Nanobody substitutions against Bacillus subtilis YwoC

The target is YwoC, an uncharacterized isochorismatase family protein from Bacillus subtilis.

Target sequence: MMNTLNIDFQKTALVIIDLQKGIVPIDQSGQVVPNAKKLVDEFRKHNGFISFVNVAFHDGADALKPQTDEPAQGGSGEMPADWAEFVPEIGVQDGDYTVTKRQWGAFFGTDLDLQLRRRGIDTIVLCGIATNIGVESTAREAFQLGYQQIFITDAMSTFSDEEHEATLRFIFPRIGKSRTTEEFLEQVK

Starting nanobody, numbered sequentially along the chain: QLQLVESGGGLVQAGGSMRLSCAASRNLEYFVVGWHRQAPGKQRELVAKIEGDSTEYADSVKGRFTISRDNTKNTVYLQMNSLKVEDTAVYYCAARLFPLGGTYWGQGTQVTVSS

The predicted pose of the binder on its target:
Amino acid sequence: MMNTLNIDFQKTALVIIDLQKGIVPIDQSGQVVPNAKKLVDEFRKHNGFISFVNVAFHDGADALKPQTDEPAQGGSGEMPADWAEFVPEIGVQDGDYTVTKRQWGAFFGTDLDLQLRRRGIDTIVLCGIATNIGVESTAREAFQLGYQQIFITDAMSTFSDEEHEATLRFIFPRIGKSRTTEEFLEQVK
Amino acid sequence: QLQLVESGGGLVQAGGSMRLSCAASRNLEYFVVGWHRQAPGKQRELVAKIEGDSTEYADSVKGRFTISRDNTKNTVYLQMNSLKVEDTAVYYCAARLFPLGGTYWGQGTQVTVSS
């Protein structure tokens, strides 16, 4: 049975991965954004730091283009203009910290680590989409950078239950603590 | 998870037309959606793709095939005109959410073009 979390909101940041118009639609549950919004509200209540992360590209030349064994999809086209916009339901406000990544992990090539360290943050609460891709990549980076981590697993989603469960069962237990949204909210009183 | 179901395949005479449908379990607006085909003994090849309002076609089908999307029905279509015997293949719908990688595939629909 999991015990009460001892959260210092002055040393803990909420990190929200890719709750943007082009990505949120993969969540069939419809619960990731509502659950993440509850976390946003709790962090605002405690004047905690929130990092809203999206993925976007300057001109496409900055996108990774790995050679794989998958059948080719051909050249690039145009995405809908709003694909990288945060969904309004997550409640980004003027003055909030946002950071744009160019790949799966949120720390690589961004100022996220700089911002967290200068604020004395040593712990992150992590959520977003996709569990085994941008979220797990960020979690692995945070581990290597020395952050303590709390994963809010019902505020995460990916392409299949199998992919989601693999991250939760085999990766997260090695590098942090996992909670549901309601468990987290009850345990940070 | 995202599910893709192809329909509309079957037997058609050379010179004829056929429309394939790819019905998705959710909106595909932000996905790159492609039609691939695999003829017997051949590798699977991209035939047409749609991303946003942009479309691309393999040289072998340009001017004969048209890909289109109806986001209100979560469906992508492949209109195939002036069909040739060499168009005979299993046609697969594929969807990918750039930049997350990976591809969802349908189970395919058989198109057979008889002379």

All structures and binding outcomes here are computational estimates, and none has been measured.

The first variant is E51S+G52Y, in the binder's CDR2. E51 lies against target G77, E78 and M79, while G52 grazes target E78 and P80. Predicted affinity is essentially unchanged, so the starting design remains the baseline. S51 hydrogen-bonds to the target backbone at S76 and E78, and Y52 rests on target P80. Losses elsewhere, and binder D53 nearing the like charge of target E78, may cancel these gains.

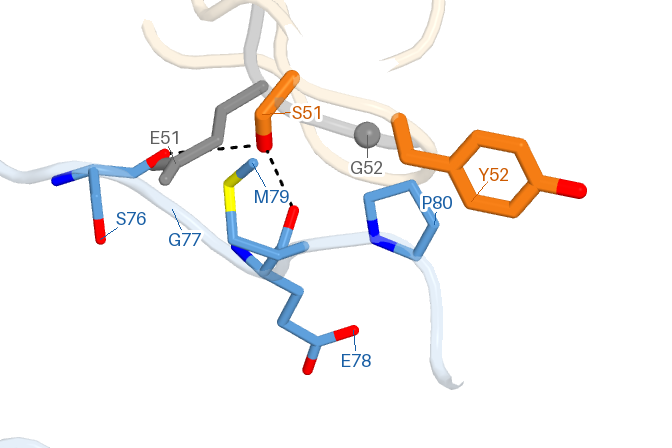
E51S+G52Y beside target S76 to P80, with old side chains gray, new ones orange and target residues blue. These views use one predicted model apiece and draw its polar contacts as dashes; the text counts only contacts that most of the models share.

In V32I+G52Y+D53G, neither V32 nor D53 starts with a steady contact, and G52 only skims the target. The variant underperforms in silico and is dropped. I32 reaches target G75 and Y52 covers target E78 to P80, but binder P99 loses target F57. Added loop contact may be poor compensation for that hydrophobic one.

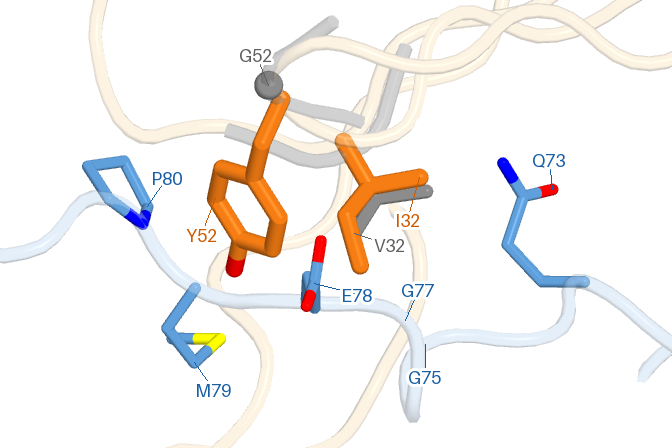
G52Y and V32I near target G75, E78, M79 and P80.

S54T+F98Y changes a serine at the fringe of target G77 and E78 and a CDR3 phenylalanine seated against target F57 and A63. The pair is predicted to be harmless, but is not kept. T54 hydrogen-bonds to target E78, and Y98 shifts to target G74, G75 and M79, bonding to the G75 backbone. Binder L97 loses its hydrophobic partners, perhaps evening the trade.

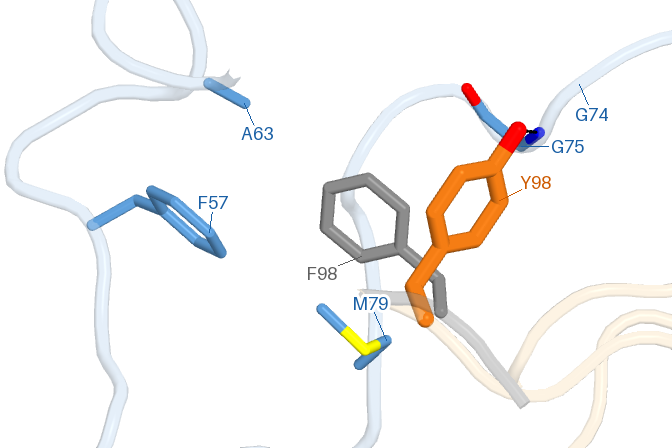
F98Y among target F57, A63, G75 and M79.

R96S+F98W enlarges that same ring beside target F57 and A63 and shortens an arginine that brushes target Q73. The result is level by the score, and the baseline stands. W98 keeps both partners and adds target G75 and M79, while S96 hydrogen-bonds to target Q73. Neighboring CDR3 residues lose target I23 and V55, which may offset the additions.

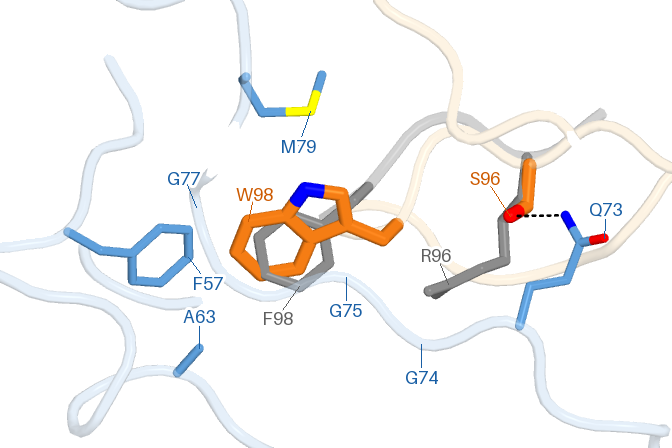
R96S+F98W with target F57, A63, Q73 and M79.

Next comes L97I+P99I+T103N. L97 contacts target I23 and F159, and T103 is loosely near target E70 and Q73. P99 nestles against target V55, F57 and W83, its backbone bonded to target W104. Predicted affinity falls, and the set is discarded. N103 bonds to target Q73, but I97 hardly reaches the target, and I99 adds target I23 while losing the backbone bond. Two isoleucines may fit this part of CDR3 poorly.

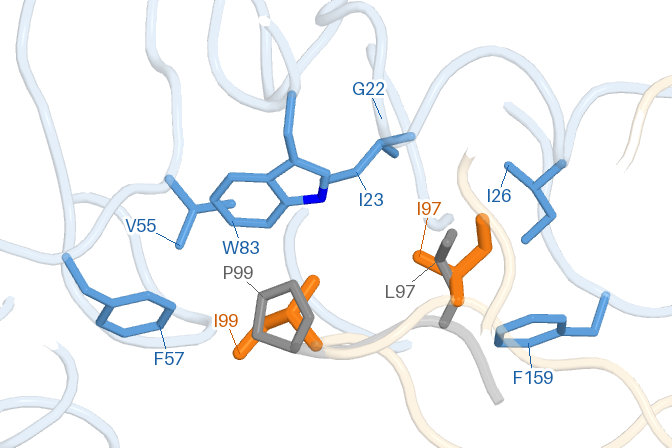
P99I and L97I facing target I23, V55, F57, W83 and F159.

E29Y+F98Y+P99A alters a CDR1 glutamate that scarcely meets target P80, along with the two CDR3 residues covering target V55, F57, A63 and W83. This variant is predicted to bind slightly more tightly and becomes the baseline. Y29 lies on target P80, Y98 holds target F57 and A63 while adding M79, and A99 retains proline's hydrophobic partners. Aromatic rings pair well with proline, a plausible contribution, though no substitution is isolated here.

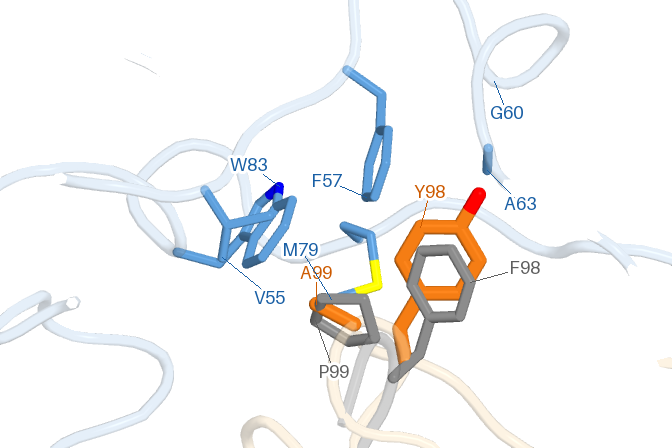
F98Y and P99A against target V55, F57, A63, M79 and W83.

E51S+R96G+Y98K replaces the glutamate along target G77 to M79, the arginine near target Q73 and the tyrosine on target F57, A63 and M79. Predicted affinity holds steady, leaving the baseline in place. K98 trades the ring's contacts for a bond to the target G75 backbone, and S51 bonds to the target E78 backbone. New bonds from the binder backbone at V32 and G34 to target Q73 may compensate, possibly using room vacated by the arginine.

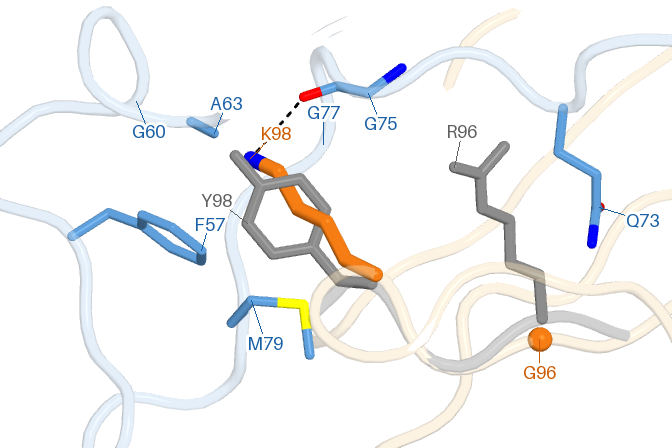
Y98K and R96G around target F57, A63, Q73, G75 and M79.

L97A+A99G trims L97, now touching target I26 and F159, and A99, touching target V55, F57 and W83. It ties with the baseline in silico and is not adopted. A97 still reaches target F159, and G99 gives up the hydrophobic contacts but bonds through its backbone to target W104. Bulk seems dispensable at these positions.

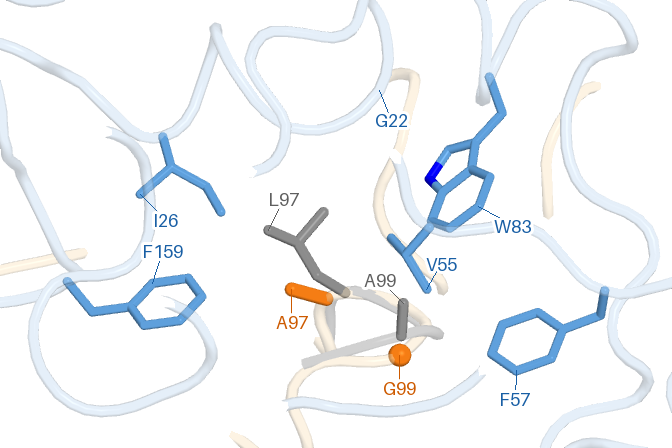
L97A+A99G beside target I26, V55, F57, W83 and F159.

In E51Y+E56T+T103K, E51 starts along target G77 to M79, bonded to the G77 backbone. E56 has no stable partner in this baseline, and T103 only grazes the target. The combination is predicted to be harmful and is set aside. Y51 moves to target M79 and P80 without a hydrogen bond, T56 stays unengaged, and K103 bonds to target Q73. The cost may lie in CDR3, where L97 loses target F159 and A99 loses target F57.

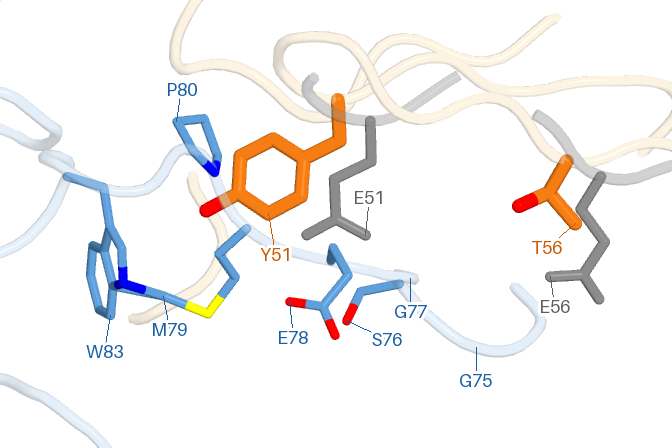
E51Y and E56T along target G75 to P80.

L97V alone shortens the side chain lying against target I26 and F159. Predicted affinity rises, and V97 joins the baseline. Valine keeps both partners, while binder A99 loses target V55 and W83, so the contacts do not explain the gain. A compact, less flexible side chain may simply settle here more easily.

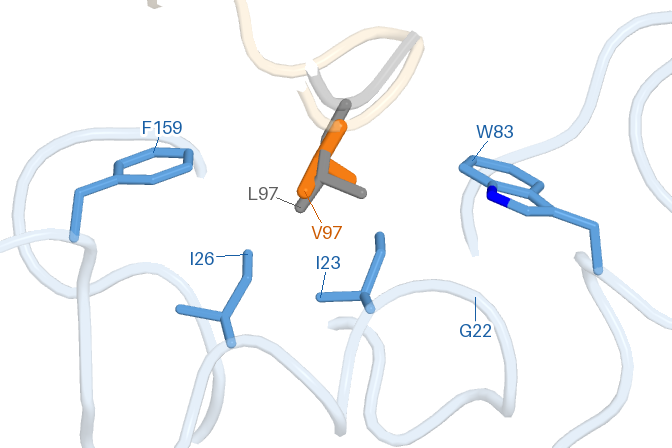
L97V with target I23, I26 and F159.

E51Q removes the charge from the residue running along target G77, E78 and M79. The substitution is predicted to be harmless, and the baseline keeps glutamate. Q51 preserves the bond to the target G77 backbone and the contact with target M79, suggesting that the charge matters little.

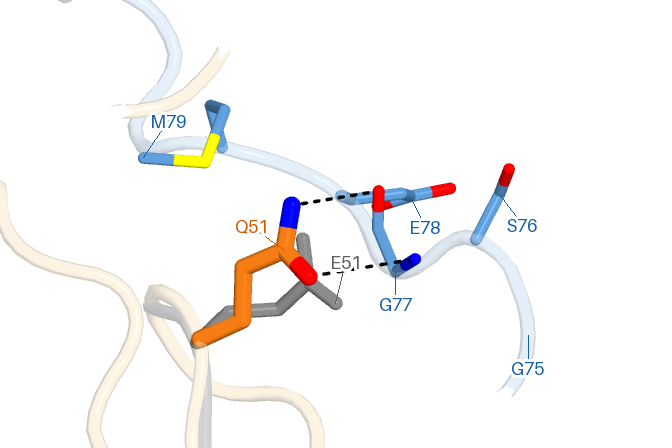
E51Q beside target G77, E78 and M79.

E51S+R96S+A99G shrinks that glutamate, the arginine skimming target Q73, and the alanine that touches target F57 and bonds to target W104. It is neither superior nor inferior by the score, so nothing carries forward. S51 touches target M79, G99 keeps the backbone bond, and S96 and the binder backbone at V32 and G34 bond to target Q73. Again, polar gains seem to balance lost packing.

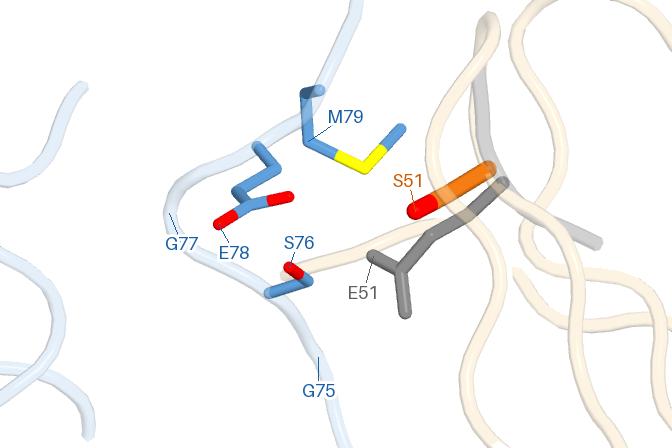
E51S next to target G75 to M79.

Y29N+V97L+L100V changes the ring on target P80, the valine on target I26 and F159, and the leucine on target I23 and F159. The variant is predicted to bind more weakly and is rejected. L97 adds target I23, and V100 adds target I133 and takes over the backbone bond to target W104 from binder A99. N29, however, makes only glancing contact, so losing the ring is a reasonable suspect, as is the return to leucine at 97.

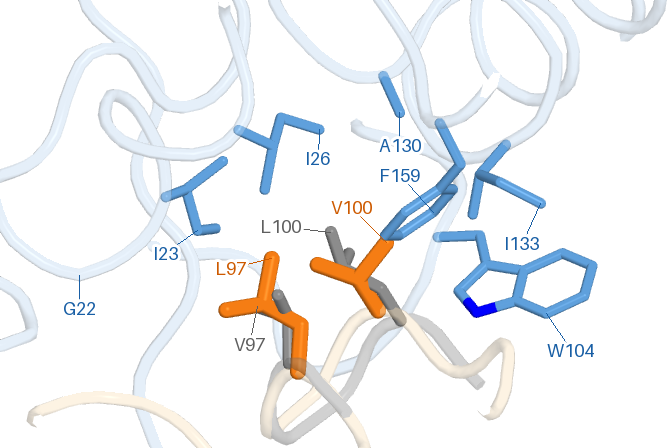
L100V and V97L among target I23, I26, W104, I133 and F159.

In S54H+E56L+V97L, S54 starts at the edge of target E78, E56 now touches target G74 and bonds to the G75 backbone, and V97 meets target I26 and F159. This one is inferior by the score, and the baseline stays. H54 bonds to target E78, but L56 disengages and L97 keeps only target I26. Leucine at 97 may account for much of the decline, given the earlier single substitution.

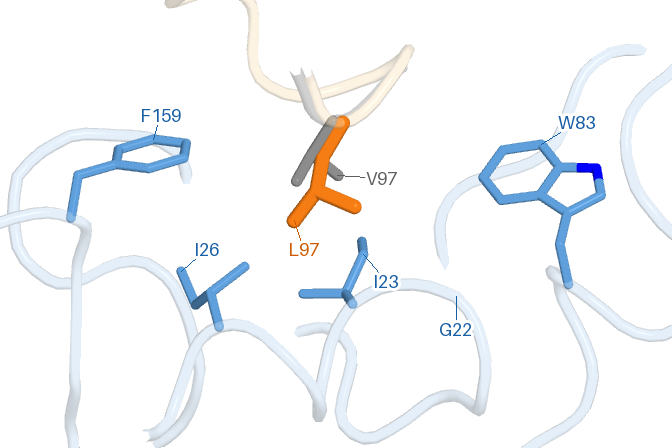
V97L near target I23, I26 and F159.

E51G+E56D cuts back both glutamates that bond to the target backbone, at G77 and G75 respectively. Predicted affinity hardly moves, and the glutamates are retained. G51 merely brushes target E78 and D56 has no lasting contact, which suggests that these bonds to a glycine-rich, probably mobile loop are worth little.

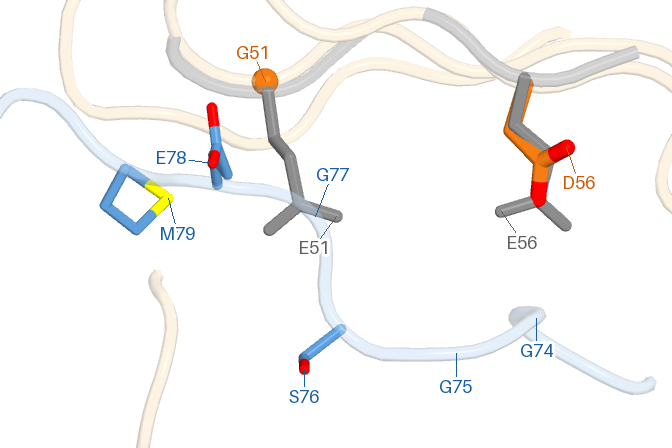
E51G+E56D along target G74 to M79.

R26Q+E51H+G52V replaces a CDR1 arginine resting on target Q28, the glutamate along target G77 to M79, and the glycine near target P80. It underperforms in silico and goes no further. Q26 bonds to the target backbone at P25, H51 does so at S76 and E78, and V52 meets target P80. Binder A99 and E56 lose their hydrogen bonds and binder R44 leaves target P71, so the new contacts may come at the expense of the wider fit.

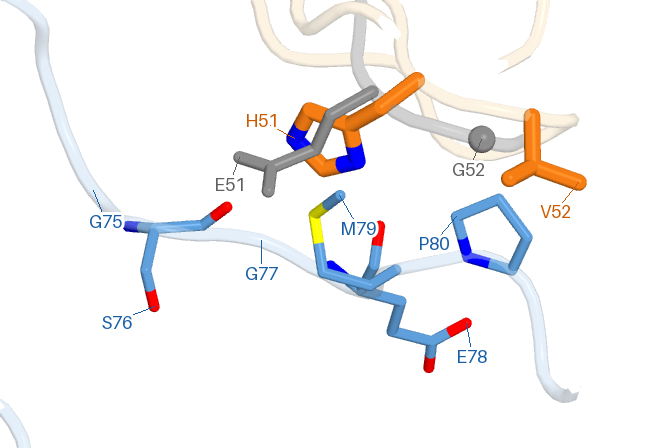
E51H and G52V beside target S76 to P80.

Y29V on its own replaces the tyrosine lying on target P80. Predicted affinity falls, so tyrosine stays. V29 scarcely reaches the proline. Together with the asparagine variant, this suggests that a broad ring is useful for spanning the gap.

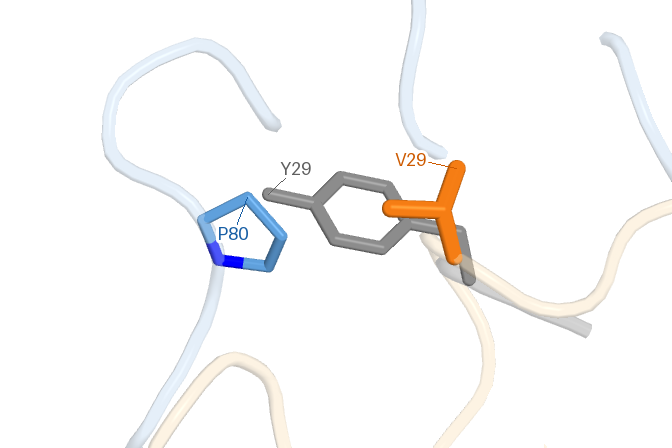
Y29V opposite target P80.

R26T+Y104M changes the arginine against target Q28 and the binder's CDR3 tyrosine against target F159. The pair outperforms the baseline in silico and replaces it. T26 hydrogen-bonds to the target P25 backbone, M104 keeps the contact with target F159, and binder L2 gains a backbone-to-backbone bond with that same residue. Binder A99 and L100 also pick up target V55 and I133, respectively. Smaller side chains may let this edge sit closer, though the credit cannot be divided.

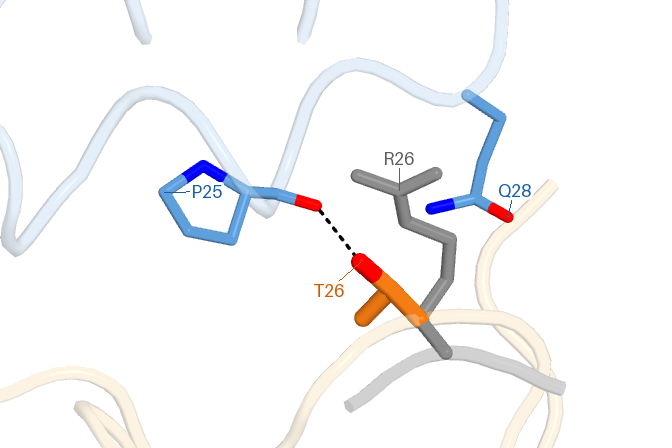
R26T with target P25 and Q28.

T26R+A99G+M104Y reverts the residues on target P25 and F159 and removes the methyl group touching target V55 and F57. Predicted affinity falls sharply, and the baseline is kept. R26 returns to target Q28 and bonds to the target D27 backbone, and Y104 still meets target F159, but binder L2 loses its backbone bond. G99 retains only its bond to target W104. The reversions probably explain part of the drop, and glycine, although tolerated in earlier combinations, may add to it here.

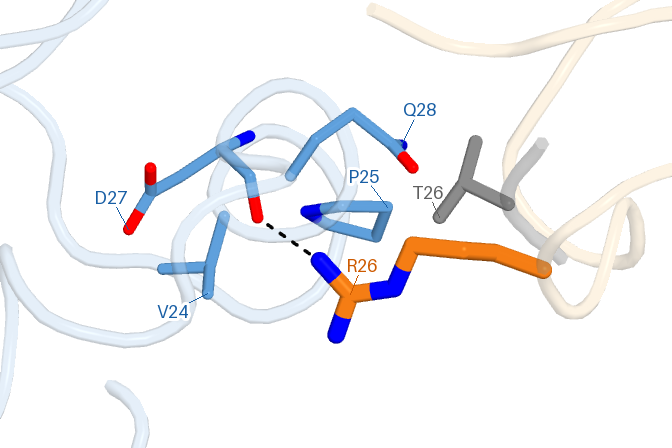
T26R beside target P25, D27 and Q28.

The best design is therefore R26T+E29Y+L97V+F98Y+P99A+Y104M. It is predicted to bind far more tightly than the starting nanobody, with a confidently modelled interface.

Final sequence: QLQLVESGGGLVQAGGSMRLSCAASTNLYYFVVGWHRQAPGKQRELVAKIEGDSTEYADSVKGRFTISRDNTKNTVYLQMNSLKVEDTAVYYCAARVYALGGTMWGQGTQVTVSS

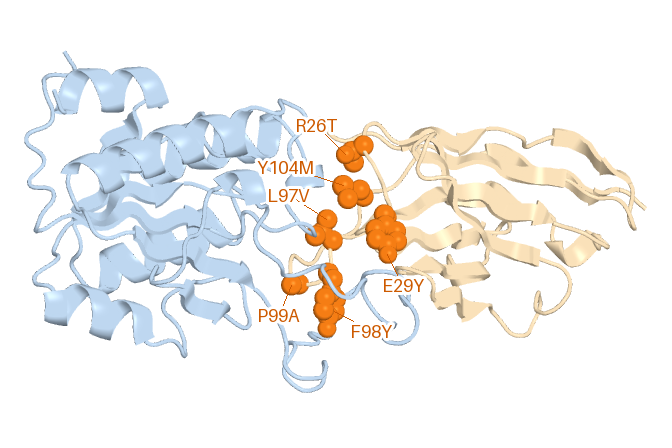
The whole final complex, with the target pale blue, the binder pale orange and side chains that differ from the start as orange spheres.

The predictions favor a compact, hydrophobic CDR3 against this target. Binder V97 meets target I26 and F159, and L100 meets target I23, I133 and F159. A99 fits against target V55 and F57 while its backbone bonds to target W104. The preference for valine over leucine at 97 rests on a single substitution and is the clearest of these. Y98 covers target F57, M79 and W83, although that position accepts other rings and even lysine in combination.

In CDR1, the predictions favor tyrosine at 29 over target P80, beside the unvaried Y30, which contacts target K21, G22, P80 and W83 and hydrogen-bonds to target D82. Threonine at binder position 26 and methionine at 104 are favored as a pair, alongside a backbone bond from binder L2 to target F159.

The models argue against short side chains at 29, restoring arginine at 26 with tyrosine at 104 and, less certainly, paired isoleucines at 97 and 99. They also give little reason to chase hydrogen bonds to the target loop from Q73 to E78, since no variant with a CDR2 substitution improves predicted affinity.